# Changing a nanobody's contacts with a bacterial TIR domain, one residue at a time

The target is a TIR domain-containing protein from the Terrabacteria group, and the sequence used may be only one domain of it. TIR domains are best known as protein-interaction modules in immune signalling. Every structure and every gain or loss in binding described here was computed, not measured.

Target sequence: MGTSVTVVLIGKETLDREYVKYEIQESYKRGNAILAVNIGKIKDFNQMTTTSQSVIKIIGQKPDGEYLWFDEIIDGQYDYISDDGYNNLGTWIDSAAYKKGK

The binder is a nanobody, numbered sequentially along the chain shown rather than by an antibody scheme.

Starting nanobody: QVQLQESGGGLVQPGGSLRLSCAASGRTISTKDMSWFRQAPGKEREFVAVARRSGGSTFYADSVQGRFTVSRDDAKNTVYLQMNSLKPEDTAVYYCAIPDSDRDDGNKYYWGQGTQVTVSA

Computed backbone of the complex, before any changes:
């Protein structure tokens, strides 16, 4: 196979964080599949949830000057709770890798 | 070759509004993200806003979010920047920019000549 999958766990401010944007850019450069998984509906220890940030975000800039838009480079988007990530995450990863490797 | 011509700058009082235009020629802009930058005296050129290609989203620097609105009219090959609630710190030369991967000099954009915006207290 050879295709790696980067899974981006999206909470409220995930895509605003510089280290997250850097890691996504590096994954894109390597040709990794990129999977967005919303995690805002997962309850914390206090039974609290949050929101998941929109994937319509600039996360970097390509060598040619065009902006790198996150929603254009993801190979799939799921919600961990609504889409039953407990049972399906592995399948999502395998599917993204297969599509990227084709 | 693309040419960008900004217009609409001027002198305005704090709290006022201006609308900048950037007319492009020599290339259609519909497939390009179109950006506005600004440069105040003694400072580096800084990003202001981008209008995503093909009817896409917009994105703004934090310093102008909620006050500036970028838009485009691809049929007129023109990009606009509506600037409301202007502050003295918005004083700068405003530049329109289009990405260009063909430049050999490491500059990733073609720039217009700029239009001066002055917000005087």
């Amino acid at each position: 196979m050879g295709t790696s999958v980067t899974v981006v766990l999206i909470g409220k401010e995930t895509l605003d964080r510089e280290y997250v944007k850097y890691e996504i850019q590096e994954s894109y450069k390597r040709g990794n599949a990129i999977l967005a998984v919303n995690i805002g509906k997962i309850k914390d220890f206090n039974q609290m949830t949050t929101t998941s940030q929109s994937v319509i975000k600039i996360i970097g800039q390509k060598p040619d000057g065009e902006y790198l838009w996150f929603d254009e480079i993801i190979d799939g988007q799921y919600d961990y709770i609504s889409d039953d990530g407990y049972n399906n995450l592995g399948t999502w990863i395998d599917s993204a890798a297969y599509k990227k490797g084709k | 070759q693309v040419q960008l011509q900004e217009s609409g700058g001027g002198l305005v009082q704090p709290g006022g509004s201006l609308r900048l235009s950037c007319a492009a020629s020599g290339r259609t802009i519909s497939t390009k993200d179109m950006s506005w930058f600004r440069q105040a005296p003694g400072k580096e050129r800084e990003f202001v806003a981008v209008a995503r290609r093909s009817g896409g989203s917009t994105f703004y620097a934090d310093s102008v979010q909620g006050r500036f609105t970028v838009s485009r009219d691809d049929a007129k090959n023109t990009v606009y920047l509506q600037m409301n609630s202007l502050k003295p710190e918005d004083t700068a030369v405003y530049y329109c920019a289009i990405p260009d991967s063909d430049r050999d000099d490491g500059n990733k954009y073609y720039w217009g000549q700029g239009t001066q915006v002055t917000v005087s207290a």

The site on the target combines three kinds of surface. Tyr67 and Trp69, on strands, offer aromatic faces, with Ile56 and Ile58 in loops nearby. Glu66, Asp71 and Glu72 supply negative charge, the last two from a helix. Gln61, Pro63, Asp64 and Gly65 form a more polar edge. The nanobody meets this surface with all three of its binding loops, CDR1, CDR2 and CDR3.

## Trial 1: D33N

Asp33 is in CDR1. In the starting design its backbone hydrogen-bonded to the target's Glu66, while its side chain lay against Tyr67 and hydrogen-bonded to Trp69. Its negative charge also sat close to that of Glu66. The change to asparagine kept the size and removed the charge.

D33N was a far poorer predicted binder, so the starting design remained the running best. The model did not settle on a reliable placement for the variant, leaving no new contacts to read. Easing the repulsion from Glu66 evidently did not compensate for whatever the aspartate provides, and the contacts alone do not say what that is.

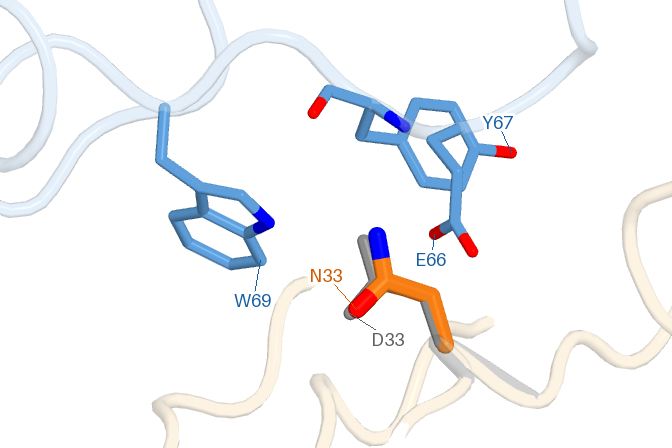
Close-up of D33N laid onto the earlier design's pose, with the old side chain in gray, the new one in orange and the target's Glu66, Tyr67 and Trp69 in blue. Here and below, any dashes link polar atoms that lie close in one sampled model; the discussion ignores those that don't recur across predictions.

## Trial 2: K108N

Lys108, in CDR3, rested against the target's Pro63 and Gly65. Asparagine is shorter and uncharged.

The modelled interface deteriorated, and the change was not kept. The variant's position was too uncertain to list its contacts. One plausible reason is that the shorter side chain covers less of Pro63 and Gly65.

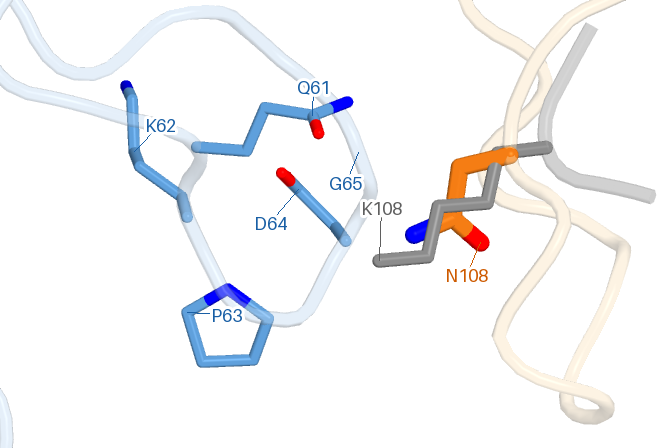
Close-up of K108N with the target's Gln61, Lys62, Pro63, Asp64 and Gly65.

## Trial 3: D33V

This trial returned to Asp33, with the same contacts to Glu66, Tyr67 and Trp69 as before. Valine removes both the charge and the side chain's ability to hydrogen-bond.

The change was predicted to impair binding severely, and the running best stayed as it was. Again there was no dependable pose. Valine cannot replace the side-chain hydrogen bond to Trp69, which probably contributed. Asparagine and valine have in common the loss of the negative charge.

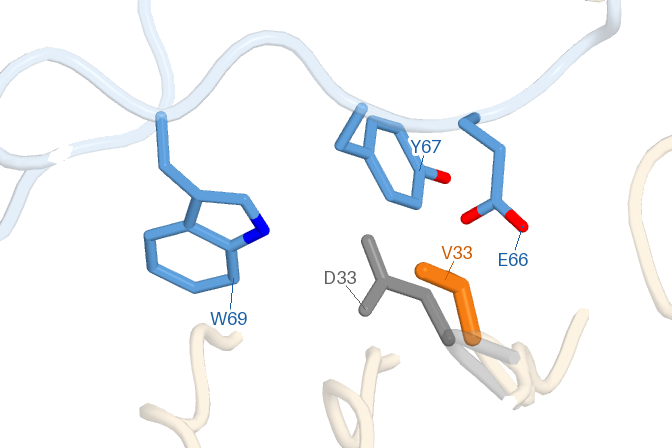
Close-up of D33V laid onto the earlier design's pose, with the target's Glu66, Tyr67 and Trp69.

## Trial 4: K108Y

Lys108 still lay against Pro63 and Gly65. Tyrosine swaps its flexible, charged chain for a bulky aromatic ring.

K108Y scored below the running best and was dropped. Its contacts could not be read with confidence. Since a smaller and a larger replacement both lost ground here, size alone does not account for the results.

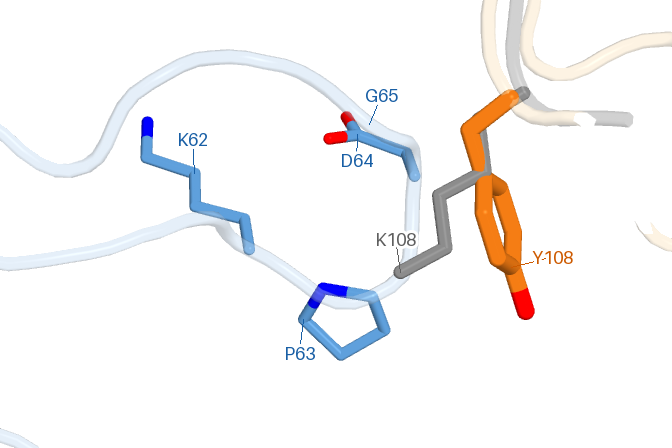
Close-up of K108Y with the target's Lys62, Pro63, Asp64 and Gly65.

## Trial 5: Y109H

Tyr109, next along CDR3, hydrogen-bonded to the target's Gln61. Histidine is smaller but still aromatic and still able to hydrogen-bond.

Y109H was a better predicted binder and became the running best. His109 hydrogen-bonded to Tyr67 and lay against it, instead of bonding to Gln61. Nearby, Pro99 moved from Gly65 and Glu66 onto Tyr67, Val50 gained contact with Ile58, and the side chain of Ser101 hydrogen-bonded to the backbone of Asp64. A ring that is both polar and aromatic probably suits Tyr67, although the neighbours' shifts may matter as much.

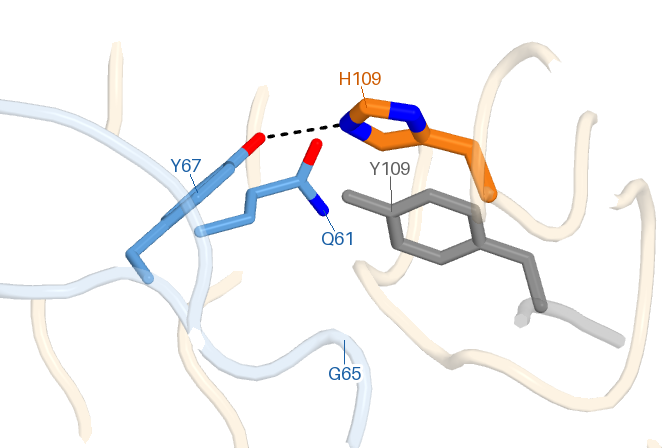
Close-up of Y109H with the target's Gln61, Gly65 and Tyr67.

## Trial 6: S101R

Ser101, in CDR3, touched Asp64 and hydrogen-bonded to that residue's backbone through both its own backbone and its side chain. Arginine brings length and a positive charge.

The variant scored level with the running best, so it was not adopted. Arg101 stayed against Asp64, but the hydrogen bonds were gone. Attraction between opposite charges may have offset their loss, though no salt bridge was modelled.

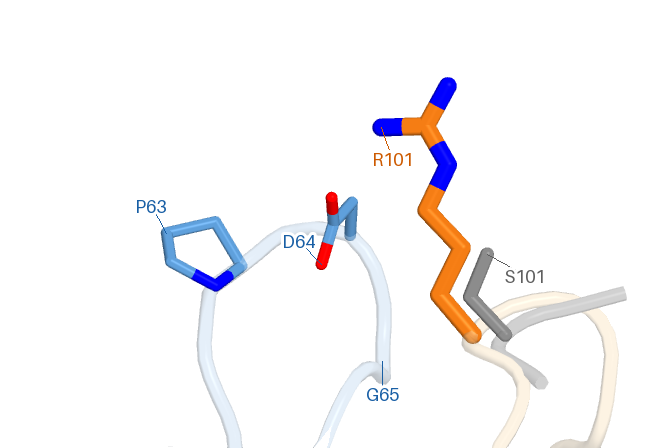
Close-up of S101R with the target's Pro63, Asp64 and Gly65.

## Trial 7: R52L

Arg52, in CDR2, lay against Trp69 and Glu72 and formed salt bridges with Asp71 and Glu72. Leucine keeps some greasy bulk but has no charge.

R52L was expected to be a much weaker binder, and the running best was unchanged. No trustworthy pose emerged. The likely reason is that leucine cannot form salt bridges with the two acids.

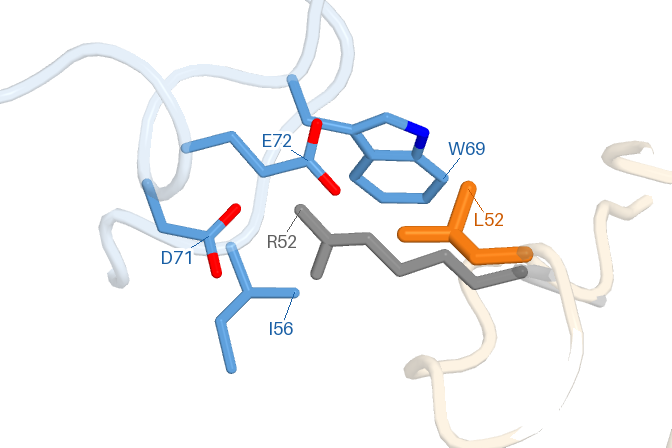
Close-up of R52L laid onto the earlier design's pose, with the target's Ile56, Trp69, Asp71 and Glu72.

## Trial 8: R52P

The same arginine, with the same contacts to Trp69, Asp71 and Glu72, was replaced by proline, which is compact, rigid and uncharged.

Predicted binding again fell sharply, and the change was discarded. The variant could not be placed reliably. As with leucine, the loss of positive charge opposite Asp71 and Glu72 is the simplest explanation.

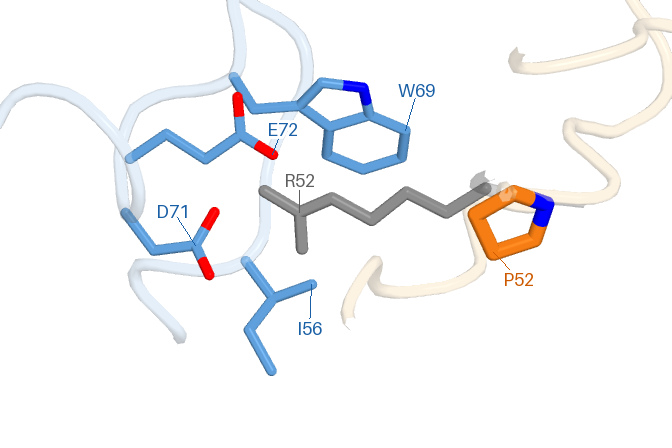
Close-up of R52P laid onto the earlier design's pose, with the target's Ile56, Trp69, Asp71 and Glu72.

## Trial 9: S57I

Ser57, in CDR2, made only slight contact with the target's Ile56. Isoleucine is larger and nonpolar.

The modelled interface improved, and S57I joined Y109H in the running best. Ile57 now lay against both Ile56 and Trp69. A greasy side chain facing greasy neighbours probably buries more nonpolar surface than serine could.

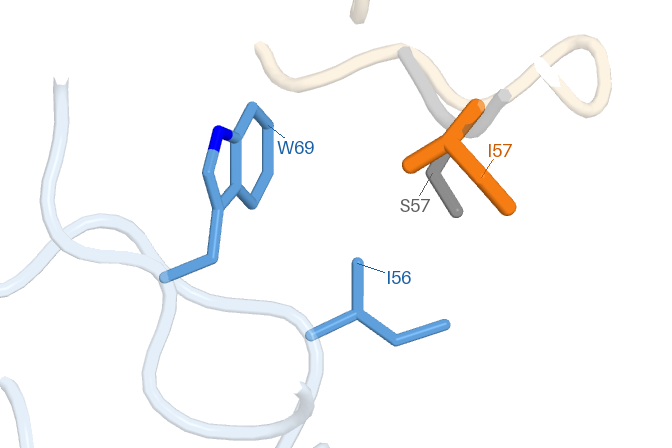
Close-up of S57I with the target's Ile56 and Trp69.

## Trial 10: F59L

Phe59, also in CDR2, sat against the target's Lys57 and Trp69. Leucine is nonpolar too, but smaller and not aromatic.

F59L scored far below the running best and was rejected. With no confident placement, its contacts are unknown. Losing the aromatic ring beside Trp69 is an obvious suspect, but one variant cannot establish that.

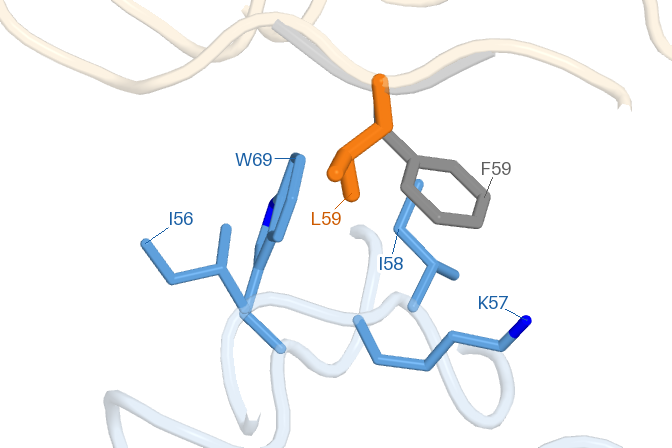
Close-up of F59L laid onto the earlier design's pose, with the target's Ile56, Lys57, Ile58 and Trp69.

## Trial 11: R52L

This change had been tried before S57I was present. Arg52 still touched Trp69 and Glu72 and still held its salt bridges with Asp71 and Glu72.

On the newer background, R52L was once more predicted to impair binding badly, so Arg52 was retained. The model offered no firm pose. The added isoleucine evidently did not make up for the missing charge.

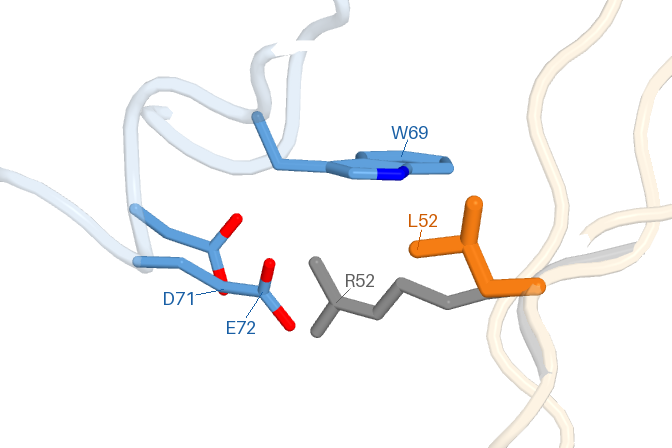
Close-up of R52L, tried on the newer background and laid onto the earlier design's pose, with the target's Trp69, Asp71 and Glu72.

## Trial 12: P99R

Pro99, in CDR3, rested on Tyr67. Arginine is much longer, flexible and positively charged.

P99R was a far poorer predicted binder, and the running best stood. Its new contacts could not be determined. A long charged chain probably fits badly where a compact nonpolar one had met the tyrosine, even with Glu66 nearby.

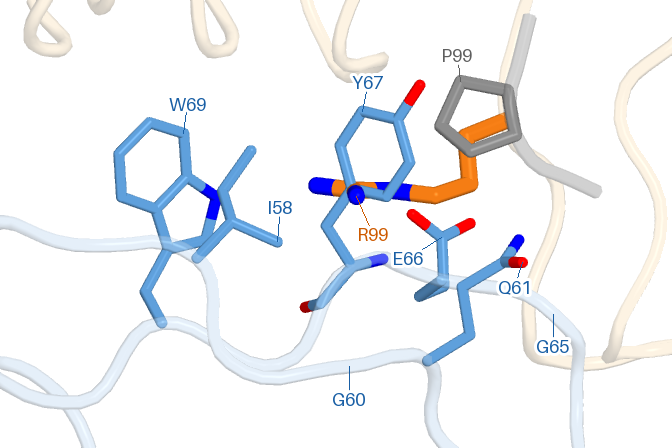
Close-up of P99R laid onto the earlier design's pose, with the target's Ile58, Gly60, Gln61, Gly65, Glu66, Tyr67 and Trp69.

## Trial 13: S35M

Ser35, in CDR1, hydrogen-bonded to Tyr67 and lay against it. Methionine is larger and nonpolar.

The predicted loss was large, and serine was kept. The variant had no dependable pose. Methionine is a poor substitute for serine in hydrogen bonding, and its extra bulk may also have been hard to fit.

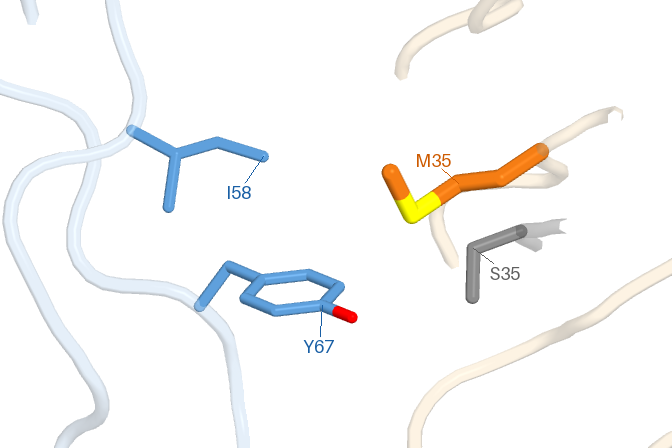
Close-up of S35M with the target's Ile58 and Tyr67.

## Trial 14: K108N

This change was also a repeat, now with Y109H and S57I in place. In this background Lys108 lay against Gln61, and its backbone hydrogen-bonded to the same residue.

This time the variant was predicted to bind about as well as the running best, which did not change. Asn108 kept the backbone hydrogen bond but lost the side-chain packing. A bond made by the backbone depends little on which side chain is present, which may be why the swap was tolerated.

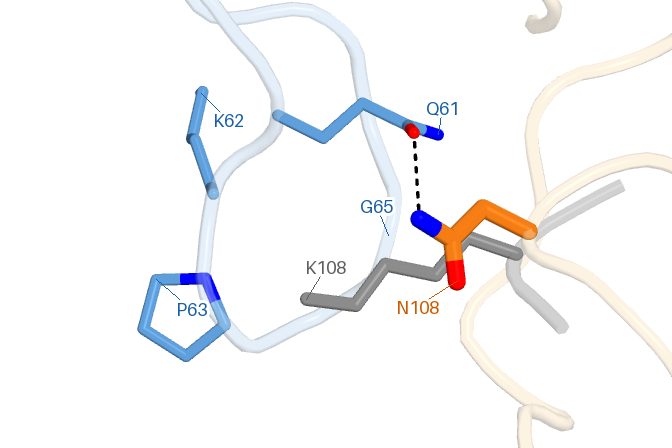
Close-up of K108N on the newer background, with the target's Gln61, Lys62, Pro63 and Gly65.

## Trial 15: V50L

Val50, in CDR2, touched Ile58, Tyr67 and Trp69. Leucine is equally nonpolar and slightly larger.

V50L was expected to be a weaker binder, and it was set aside. Leu50 still met Tyr67 and Trp69 but not Ile58. Ser35 lost its hydrogen bond and its contact with Tyr67, and Ile57 came away from Trp69, while Lys32 gained contact with Glu66. The added size probably disturbed a close fit.

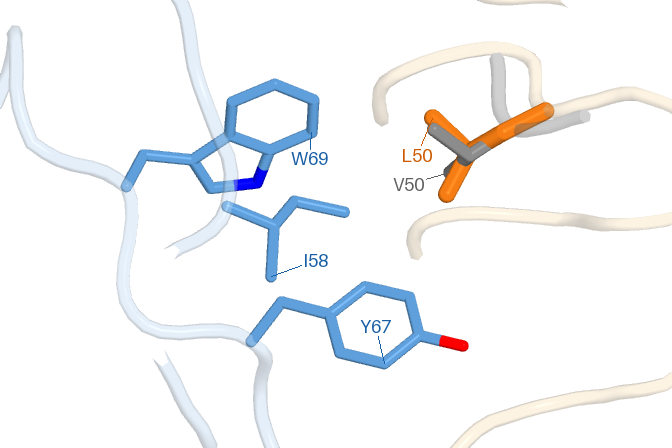
Close-up of V50L with the target's Ile58, Tyr67 and Trp69.

## Trial 16: S101V

Ser101 now made only light contact with Asp64 and Gly65. Valine is bulkier and cannot hydrogen-bond through its side chain.

The two designs scored about the same, so serine stayed. Val101 lay against Asp64. A nonpolar side chain gains little from an acidic neighbour, which may be why the extra contact brought no predicted benefit.

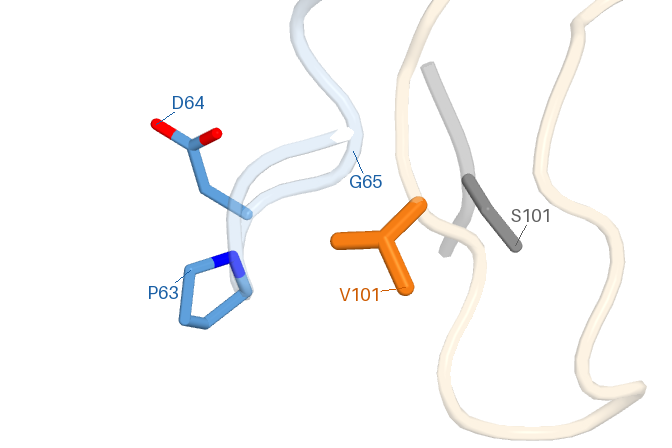
Close-up of S101V with the target's Pro63, Asp64 and Gly65.

## Trial 17: F59V

Phe59 still sat against Lys57 and Trp69. Valine is smaller than either phenylalanine or leucine.

F59V scored above the running best and replaced it. Val59 kept the contact with Trp69 but not the one with Lys57, and Ile57 lost its own contact with Trp69. The contacts do not explain why valine did well where leucine did so badly. An aromatic ring, at least, does not appear to be essential here.

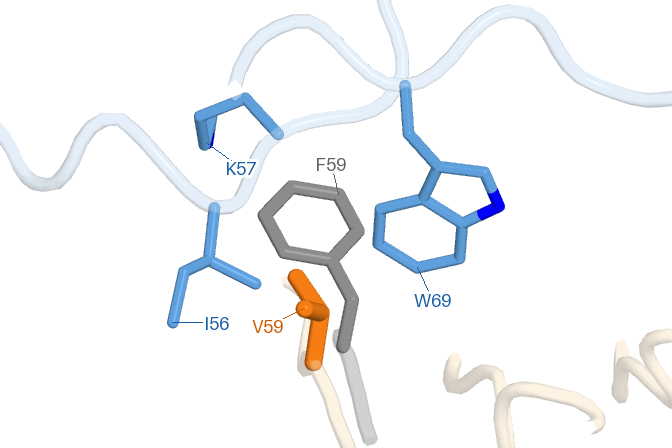
Close-up of F59V with the target's Ile56, Lys57 and Trp69.

## The overall best design

The best design carries Y109H + S57I + F59V. It was predicted to be a far stronger binder than the starting nanobody, with moderate confidence in the modelled interface.

Final nanobody: QVQLQESGGGLVQPGGSLRLSCAASGRTISTKDMSWFRQAPGKEREFVAVARRSGGITVYADSVQGRFTVSRDDAKNTVYLQMNSLKPEDTAVYYCAIPDSDRDDGNKHYWGQGTQVTVSA

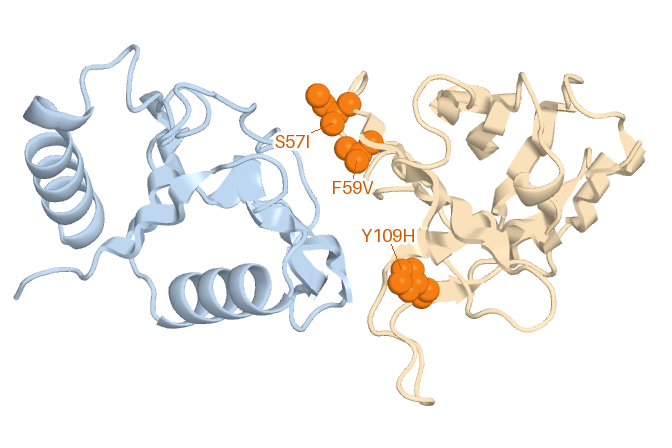
The whole final complex, with the target in pale blue, the binder in pale orange and the side chains that differ from the start as orange spheres.

## What this target wants from a binder

The predictions favor a positive charge facing the acidic helix. Arg52 meets Asp71 and Glu72, and neither leucine nor proline could stand in for it. Arg53 and Lys32 form salt bridges with Glu72 and Glu66, but neither was tested. Asp33 is the exception to the charge pattern: it is worth keeping despite its closeness to Glu66, since both uncharged replacements were heavily penalised.

Around Tyr67, the predictions favor compact side chains that fit closely. Ser35 and Pro99 did not tolerate the larger replacements tried, and Val50 lost ground even to leucine. At position 109, histidine was preferred to tyrosine, with a hydrogen bond to Tyr67 as a likely contributor.

Beside Ile56 and Trp69, nonpolar side chains are favored: isoleucine at 57 and valine at 59. Position 59 calls for caution, because leucine failed there, so being nonpolar is not enough.

The edge near Gln61 and Asp64 is more forgiving. Position 101 accepted serine, arginine or valine with little predicted difference. Lysine remains the safer choice at 108, since asparagine was penalised in the starting design but tolerated later, and the trials do not isolate which of the intervening changes made the difference.

The things to avoid, then, are removing charge at 33 or 52, and adding bulk at 35, 50 or 99.